# Fitting a nanobody to an Xre/MbcA/ParS-like antitoxin

This site asks a binder to cover aliphatic and aromatic side chains on helices while also accommodating the charged groups, hydroxyls and exposed loop backbone beside them. The target is an antitoxin Xre/MbcA/ParS-like toxin-binding domain-containing protein from Rhodanobacteraceae, and the binder is a 126-residue nanobody. Every structure and binding outcome here is computed rather than measured.

Target sequence: MDLADNPHVKGVVQAVEAISGDRDKAVAWLQEPIATFGGKTALELVAECRTDDLLGYIQSFESGYVG

Starting nanobody: EVQLVESGGGVVQPGGSLRLSCAASGFTFSRSILYWYRQAAGIERELIASILNNGVTYYVDSVKGRFTISRDNSENTMYLQMNSLRAEDTGLYYCARLNKRRSIFASPYDPGYLYWGQGTLVTVSS

Predicted starting complex, target first:
């Protein structure tokens, strides 16, 4: 997995790591289908120039329920 | 408790339009990721549209340009505007909400991954 050369992919990994605390799982997650995006993966969304949409999805877990 | 109640289904001719509603309660609607799924006879439920809490949307190719998902956070209601309906759009339409209390790593096959409504039937027939 070539994460070192793509700043958008690095940003996605950093965002997932920030909410999960687990960089290894964040990296592995990049290839998991995401139901919200019709089964597209994070890597596919980055390739489609939808990184901001993906970050919004990830950030929704950070904001959770704050009451 | 979480409730999602669909309405607006019915019988419509090909080329016609319907607007489905999903009334929600028991959770913070404005912060939720919401979906429309449909299920035709003999196939599994399929995602057709998503709307994130920030308004970002996703559509499967088969409905893109014909269907519009939207949300009204002041009314705790999500909508699906369906135009140019085809026989293939016949099915039971469900609204659903992502369970964000689960980890971002959770499998879509885990129990409680989504909260589901009861469904509303759409029949497109001549």
């Amino acid at each position: 997995m070539d994460l070192a050369d793509n700043p958008h992919v690095k940003g996605v990994v950093q965002a997932v790591e920030a909410i999960s605390g687990d960089r290894d799982k964040a990296v592995a997650w990049l290839q998991e289908p995401i139901a919200t995006f019709g089964g597209k993966t994070a890597l596919e969304l980055v390739a489609e120039c939808r990184t901001d949409d993906l970050l919004g999805y990830i950030q929704s877990f950070e904001s959770g329920y704050v009451g | 408790e979480v409730q999602l109640v669909e309405s607006g289904g019915g019988v419509v001719q090909p080329g016609g339009s319907l607007r489905l509603s999903c009334a929600a309660s028991g959770f913070t609607f404005s912060r939720s990721i919401l979906y429309w799924y449909r299920q035709a006879a003999g196939i599994e439920r399929e995602l057709i549209a998503s709307i994130l809490n920030n308004g970002v949307t996703y559509y499967v190719d088969s409905v893109k340009g014909r269907f519009t998902i939207s949300r009204d956070n002041s009314e705790n209601t999500m909508y699906l505007q369906m135009n140019s309906l085809r026989a293939e759009d016949t099915g039971l339409y469900y609204c659903a909400r992502l369970n964000k209390r689960r980890s971002i790593f959770a499998s879509p096959y885990d129990p409680g991954y989504l909260y589901w409504g009861q469904g509303t039937l759409v029949t497109v027939s001549s």

Numbering runs sequentially along each chain, with no antibody scheme. Each trial makes one or more swaps in the reference, meaning the best design so far.

## The CDR3 tip and the CDR2 face

Trial 1 assesses p.Ser103Trp/p.Phe105Tyr, whose predicted binding is weaker than that of the starting reference. Binder Phe105 originally nestles among target Val16, Ser20, Lys25, Ala26 and Trp29, while binder Ser103 only grazes target Phe61. The variant cannot be placed reliably. A hydroxyl may be costly in that largely nonpolar patch, or tryptophan may crowd the loop.

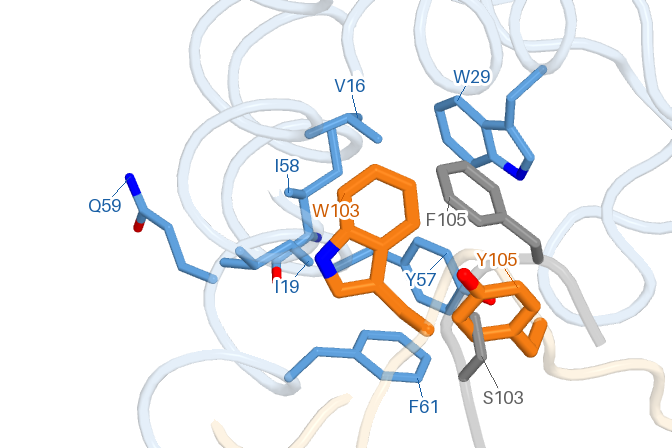
Swaps p.Ser103Trp/p.Phe105Tyr overlaid on the earlier pose near target Val16, Trp29 and Phe61, with old side chains gray, new ones orange and target residues blue. In every panel, a dashed line is a polar contact in that particular model; some don't hold up in repeat predictions, and the text doesn't count them.

For p.Tyr58Asp/p.Arg101Ser/p.Leu114Ser in trial 2, the verdict is improved predicted affinity, and this becomes the reference. Binder Asp58 keeps the tyrosine's contact with target Phe37, gives up target Gly38 and forms a salt bridge with target Arg50. Binder Ser101 hydrogen-bonds to target Glu62, where arginine had no lasting partner. Position 114 has none before or after.

The pose also shifts. Binder Leu52 moves from target Tyr57 to Phe37, framework Leu47 meets target Ala35, and binder Lys100 gains a backbone-to-backbone hydrogen bond with target Glu62. The new polar pairs plausibly help, though this trial cannot divide the credit.

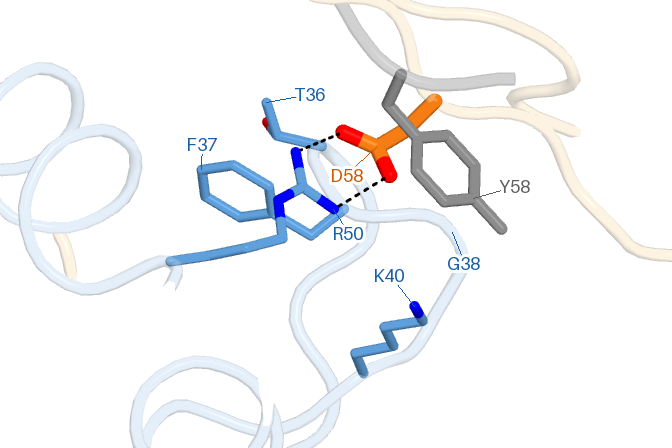
Swap p.Tyr58Asp with target Phe37, Gly38 and Arg50.

With p.Ile33Leu/p.Ser50Arg/p.Tyr59Phe in trial 3, modelled binding weakens sharply. In the reference, binder Ser50 sits against target Thr36 and hydrogen-bonds to its backbone, binder Ile33 leans on target Tyr57, and binder Tyr59 skims target Gly38. No trustworthy pose emerges. A long, charged arginine in a serine-sized space is my main suspect, but the other swaps may contribute.

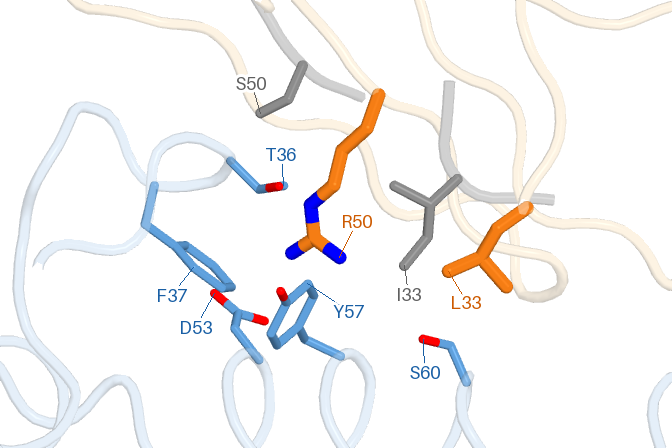
Swaps p.Ile33Leu/p.Ser50Arg with target Thr36, Phe37 and Tyr57.

When you put p.Leu52Glu into the binder in trial 4, predicted affinity falls steeply. Leucine rests against target Phe37, and the glutamate variant has no dependable placement. This swap stands alone, and the likely problem is that a carboxylate must shed water to lie against a nonpolar ring. Nearby target Asp53 may also repel it.

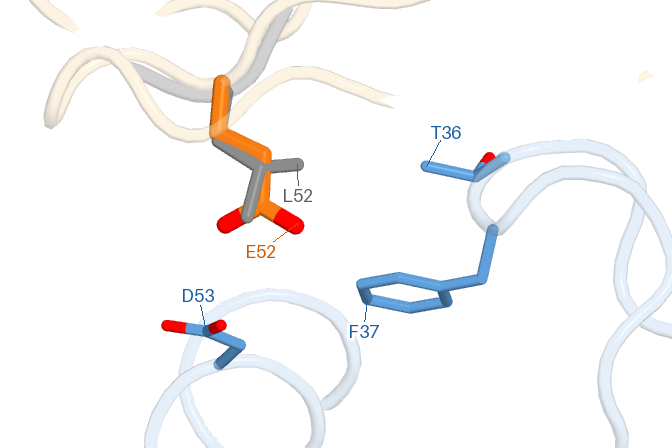
Swap p.Leu52Glu overlaid on the earlier pose, with target Thr36, Phe37 and Asp53.

By the model's reckoning, p.Val56Trp/p.Ser103Thr/p.Phe105Thr in trial 5 is a far weaker binder than the reference. Beforehand, binder Val56 touches target Asp53, binder Ser103 is marginal, and binder Phe105 covers the patch around target Trp29. The new contacts are uncertain. Threonine probably cannot replace the ring's broad surface, although Phe105 is not changed alone in this trial or the first.

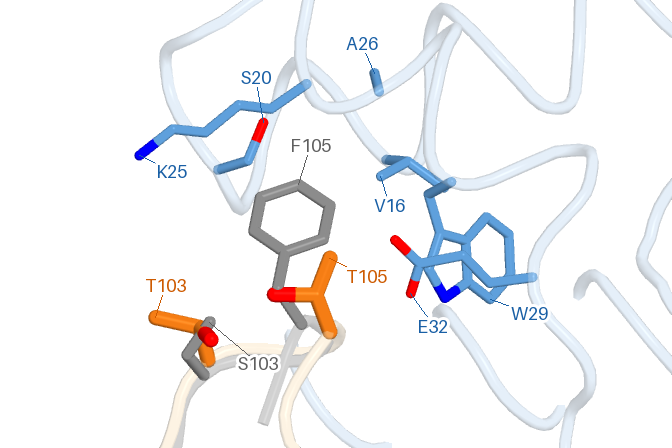
Swaps p.Ser103Thr/p.Phe105Thr with target Val16, Lys25 and Trp29.

## CDR3 along target Phe61 and Glu62

Trial 6 tests p.Tyr59Pro/p.Leu98Lys/p.Ile104Leu, and its computed binding is weaker than the reference's. Binder Ile104 fits among target Val16, Ile19, Trp29, Tyr57, Ile58 and Phe61. Leucine, branched differently, misses Ile19 and Ile58. Binder Lys98 keeps leucine's contact with target Phe61 and adds a hydrogen bond to target Ser60, while binder Pro59 loses a faint touch on target Gly38.

Elsewhere, binder Leu52 reaches target Asp53, but binder Lys100 leaves target Ser60, and the hydrogen bonds from binder Lys100 and Ser101 to target Glu62 disappear. The losses appear to outweigh the gains.

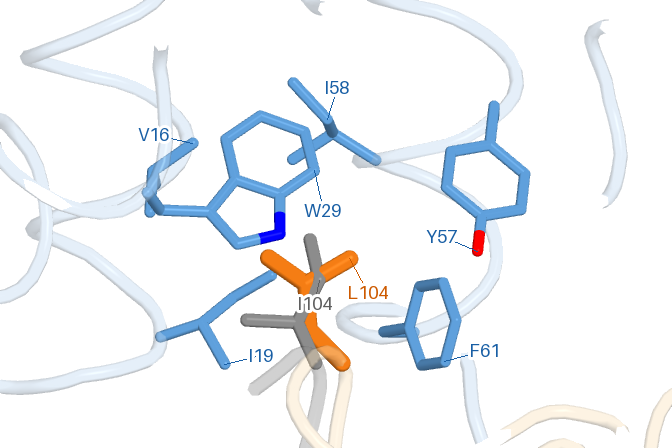
Swap p.Ile104Leu with target Ile19, Trp29, Ile58 and Phe61.

For p.Lys100Leu/p.Ile104Met in trial 7, predicted affinity is diminished. Binder Met104 loses target Val16 and Tyr57. Binder Leu100 lies against target Ser60, Phe61 and Gly64, but lacks lysine's backbone bond to Glu62. Binder Ser101 also lets go of Glu62, and binder Phe105 of target Ala26. Together with trial 6, this suggests that shape matters at 104 beyond hydrophobicity, though accompanying swaps cloud both results.

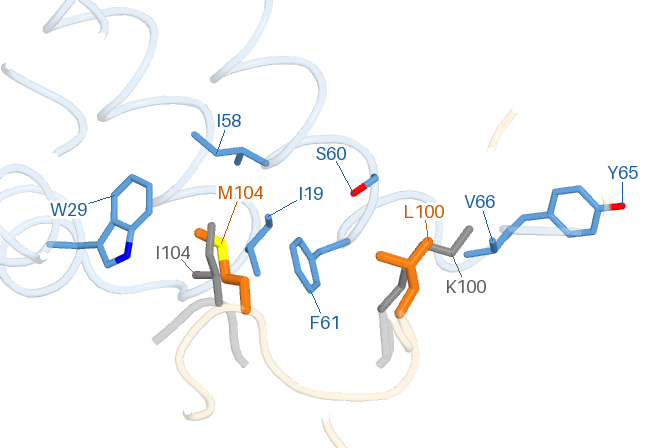
Swaps p.Lys100Leu/p.Ile104Met with target Ile19, Trp29, Ser60 and Phe61.

With p.Arg102Ala in trial 8, predicted binding improves, and the swap is carried forward. Either residue only brushes target Phe61, so the effect looks indirect. Binder Tyr113 gains contact with Phe61, and binder Lys100 shifts its packing from target Ser60 to Glu62. Removing a bulky, charged side chain may let the loop settle better.

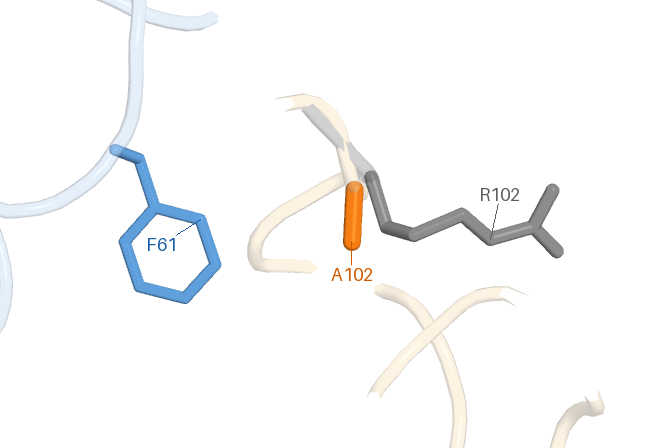
Swap p.Arg102Ala beside target Phe61.

When you introduce p.Ser50Leu/p.Asp58Gln/p.Lys100His in trial 9, expected affinity drops a long way. The variant yields no credible pose, so only the old contacts can guide us. Leucine lacks the hydroxyl that bonds to target Thr36, and neutral glutamine cannot form a salt bridge with target Arg50. Histidine might also disturb the backbone pairing with target Glu62.

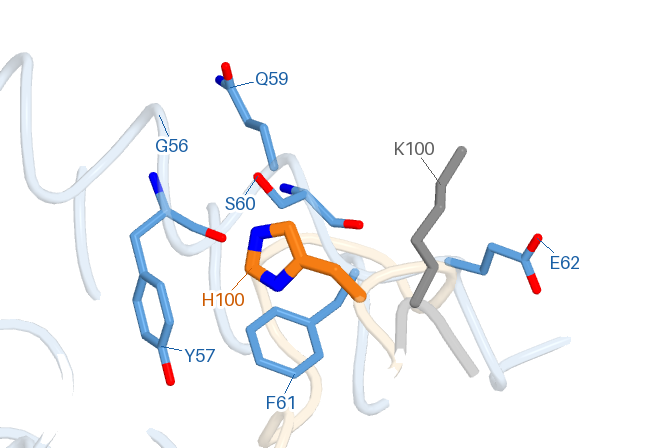
Swap p.Lys100His overlaid on the earlier pose, with target Ser60, Phe61 and Glu62.

## CDR1, CDR3 and the target's C-terminal tail

The model rates p.Ser32His/p.Ser101His in trial 10 a stronger binder, making it the reference. Binder His32 lies against target Tyr65, whereas serine had no stable contact. Binder His101 gives up the hydrogen bond to target Glu62 and just grazes Tyr65. Ring-to-ring packing may supply the gain, though neither swap is isolated. Evidently a design can advance without that bond from position 101.

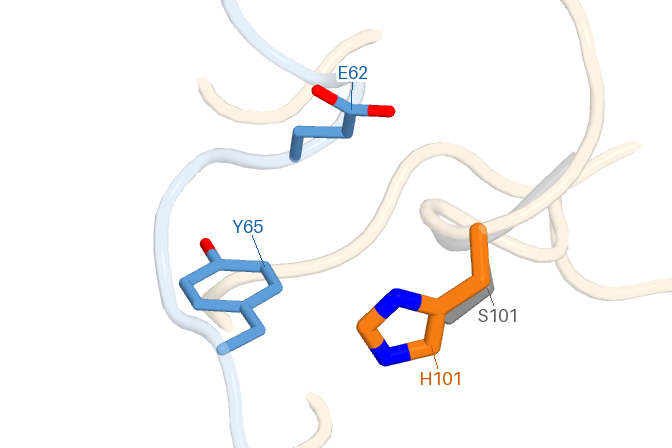
Swap p.Ser101His with target Glu62 and Tyr65.

Trial 11 examines p.Gly26Ile/p.Asn99Trp, and its predicted binding is far weaker than the reference's. Binder Asn99 lightly touches target Phe61, while Gly26 and both replacements make no persistent contact. The contacts do not explain so large a loss. Bulkier residues may distort the bases of the binder's loops.

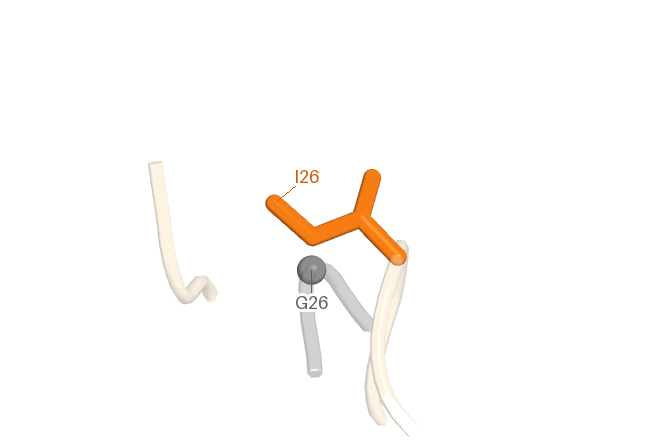
Swap p.Gly26Ile, with no target residue near enough to draw.

For p.Ala102Gly in trial 12, the result is reduced predicted affinity. Glycine, like alanine, hardly reaches target Phe61, so contacts offer no explanation. Its extra backbone freedom could make CDR3 costlier to hold in shape.

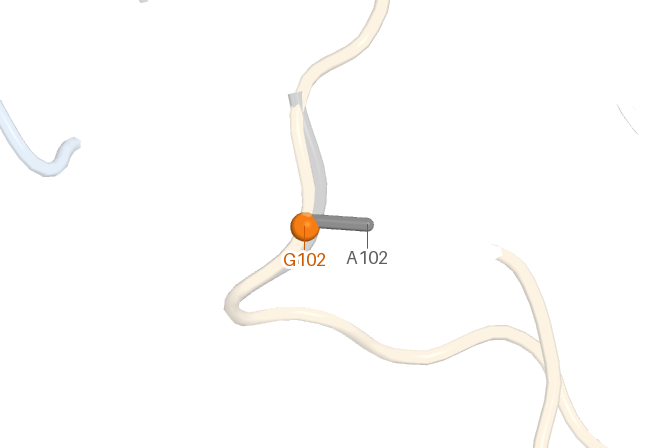
Swap p.Ala102Gly, with no target residue within drawing range.

With p.Ala102Arg in trial 13, computed binding weakens greatly. Contact with target Phe61 stays marginal, yet this reversal agrees with trial 8. Alanine outperforms both alternatives, perhaps because it is small and uncharged without being as flexible as glycine.

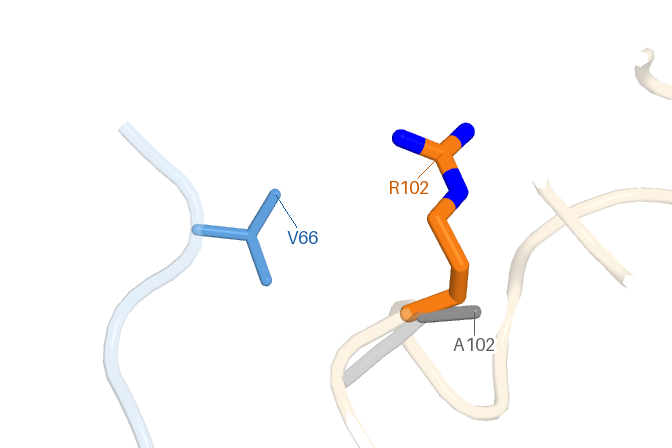
Swap p.Ala102Arg near target Val66.

When you make p.Gly26Glu/p.Thr28Val/p.Asn99Arg in trial 14, predicted affinity falls. Faint contacts vanish between binder Thr28 and target Val66 and Gly67, and between binder Asn99 and target Phe61. None of the new residues engages the target steadily, although binder Ala102 now rests on Phe61. As in trial 11, positions 26 and 99 change together, and either may support loop shape.

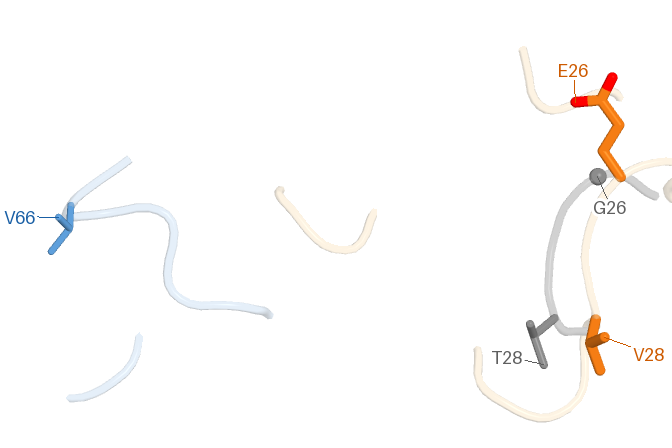
Swaps p.Gly26Glu/p.Thr28Val near target Val66.

## Around target Tyr57 and Arg50

By the model's estimate, p.Tyr113Trp in trial 15 binds about as well as the reference, which stays unchanged. Tryptophan keeps tyrosine's packing against target Phe61 but loses its hydrogen bond to target Tyr57. Either that bond is worth little or the larger ring compensates.

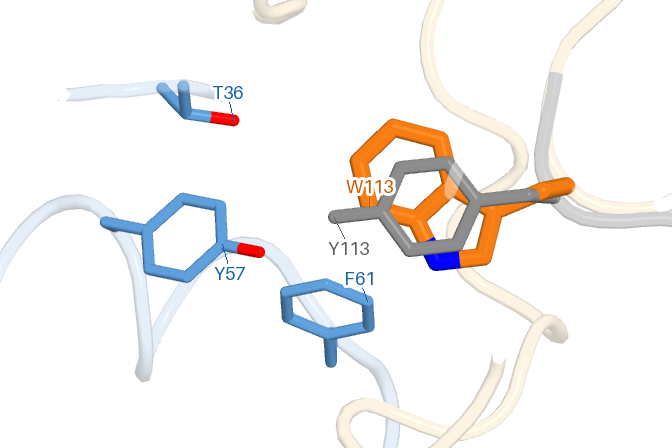
Swap p.Tyr113Trp with target Thr36, Tyr57 and Phe61.

Trial 16 assesses p.Asp58Tyr, whose modelled binding is weaker than the reference's. Both residues contact target Phe37, but tyrosine forfeits the salt bridge to target Arg50. This reversal isolates one swap from trial 2 and supports the inference that the charge pair helps.

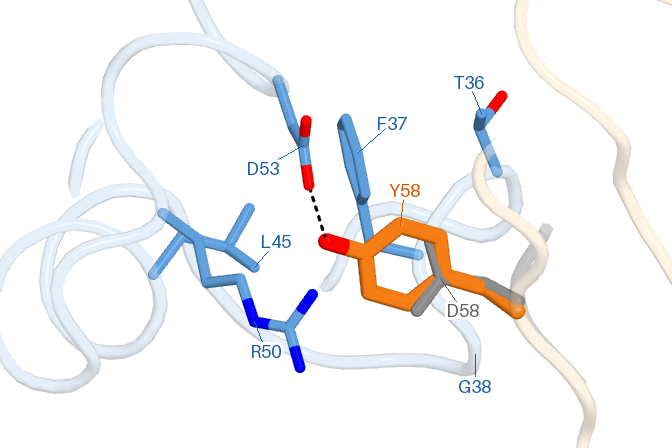
Swap p.Asp58Tyr with target Phe37, Gly38 and Arg50.

## The whole interface

The best design comes from trial 10 and carries p.Ser32His/p.Tyr58Asp/p.Arg101His/p.Arg102Ala/p.Leu114Ser. It is predicted to bind far better than the start, with moderate confidence in the modelled interface.

Final nanobody: EVQLVESGGGVVQPGGSLRLSCAASGFTFSRHILYWYRQAAGIERELIASILNNGVTDYVDSVKGRFTISRDNSENTMYLQMNSLRAEDTGLYYCARLNKHASIFASPYDPGYSYWGQGTLVTVSS

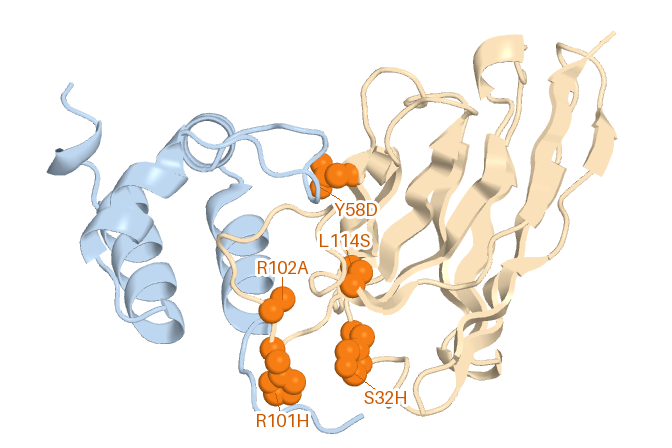
The final complex, with the target pale blue, the binder pale orange and side chains that differ from the start as orange spheres.

The predictions favor a hydrophobic CDR3 tip, with binder Ile104 and Phe105 against the helical surface around target Trp29. They also favor covering the target's other rings: Phe61 with binder Leu98 and an aromatic residue at 113, Tyr57 with binder Ile33, and Phe37 with binder Leu52. Near target Tyr65, they prefer histidines at binder 32 and 101, tested only as a pair.

On the polar side, the favored design offers Asp58 to target Arg50, the hydroxyls of Tyr35 and Ser50 to target Thr36, and the Lys100 backbone to target Glu62. Alanine is the best residue tried at binder 102.

Single swaps in the binder argue against glutamate at 52, tyrosine at 58, and arginine or glycine at 102. Combined swaps suggest, less firmly, avoiding bulk at 50, replacements for Ile104 or Phe105, and larger residues at 26 and 99.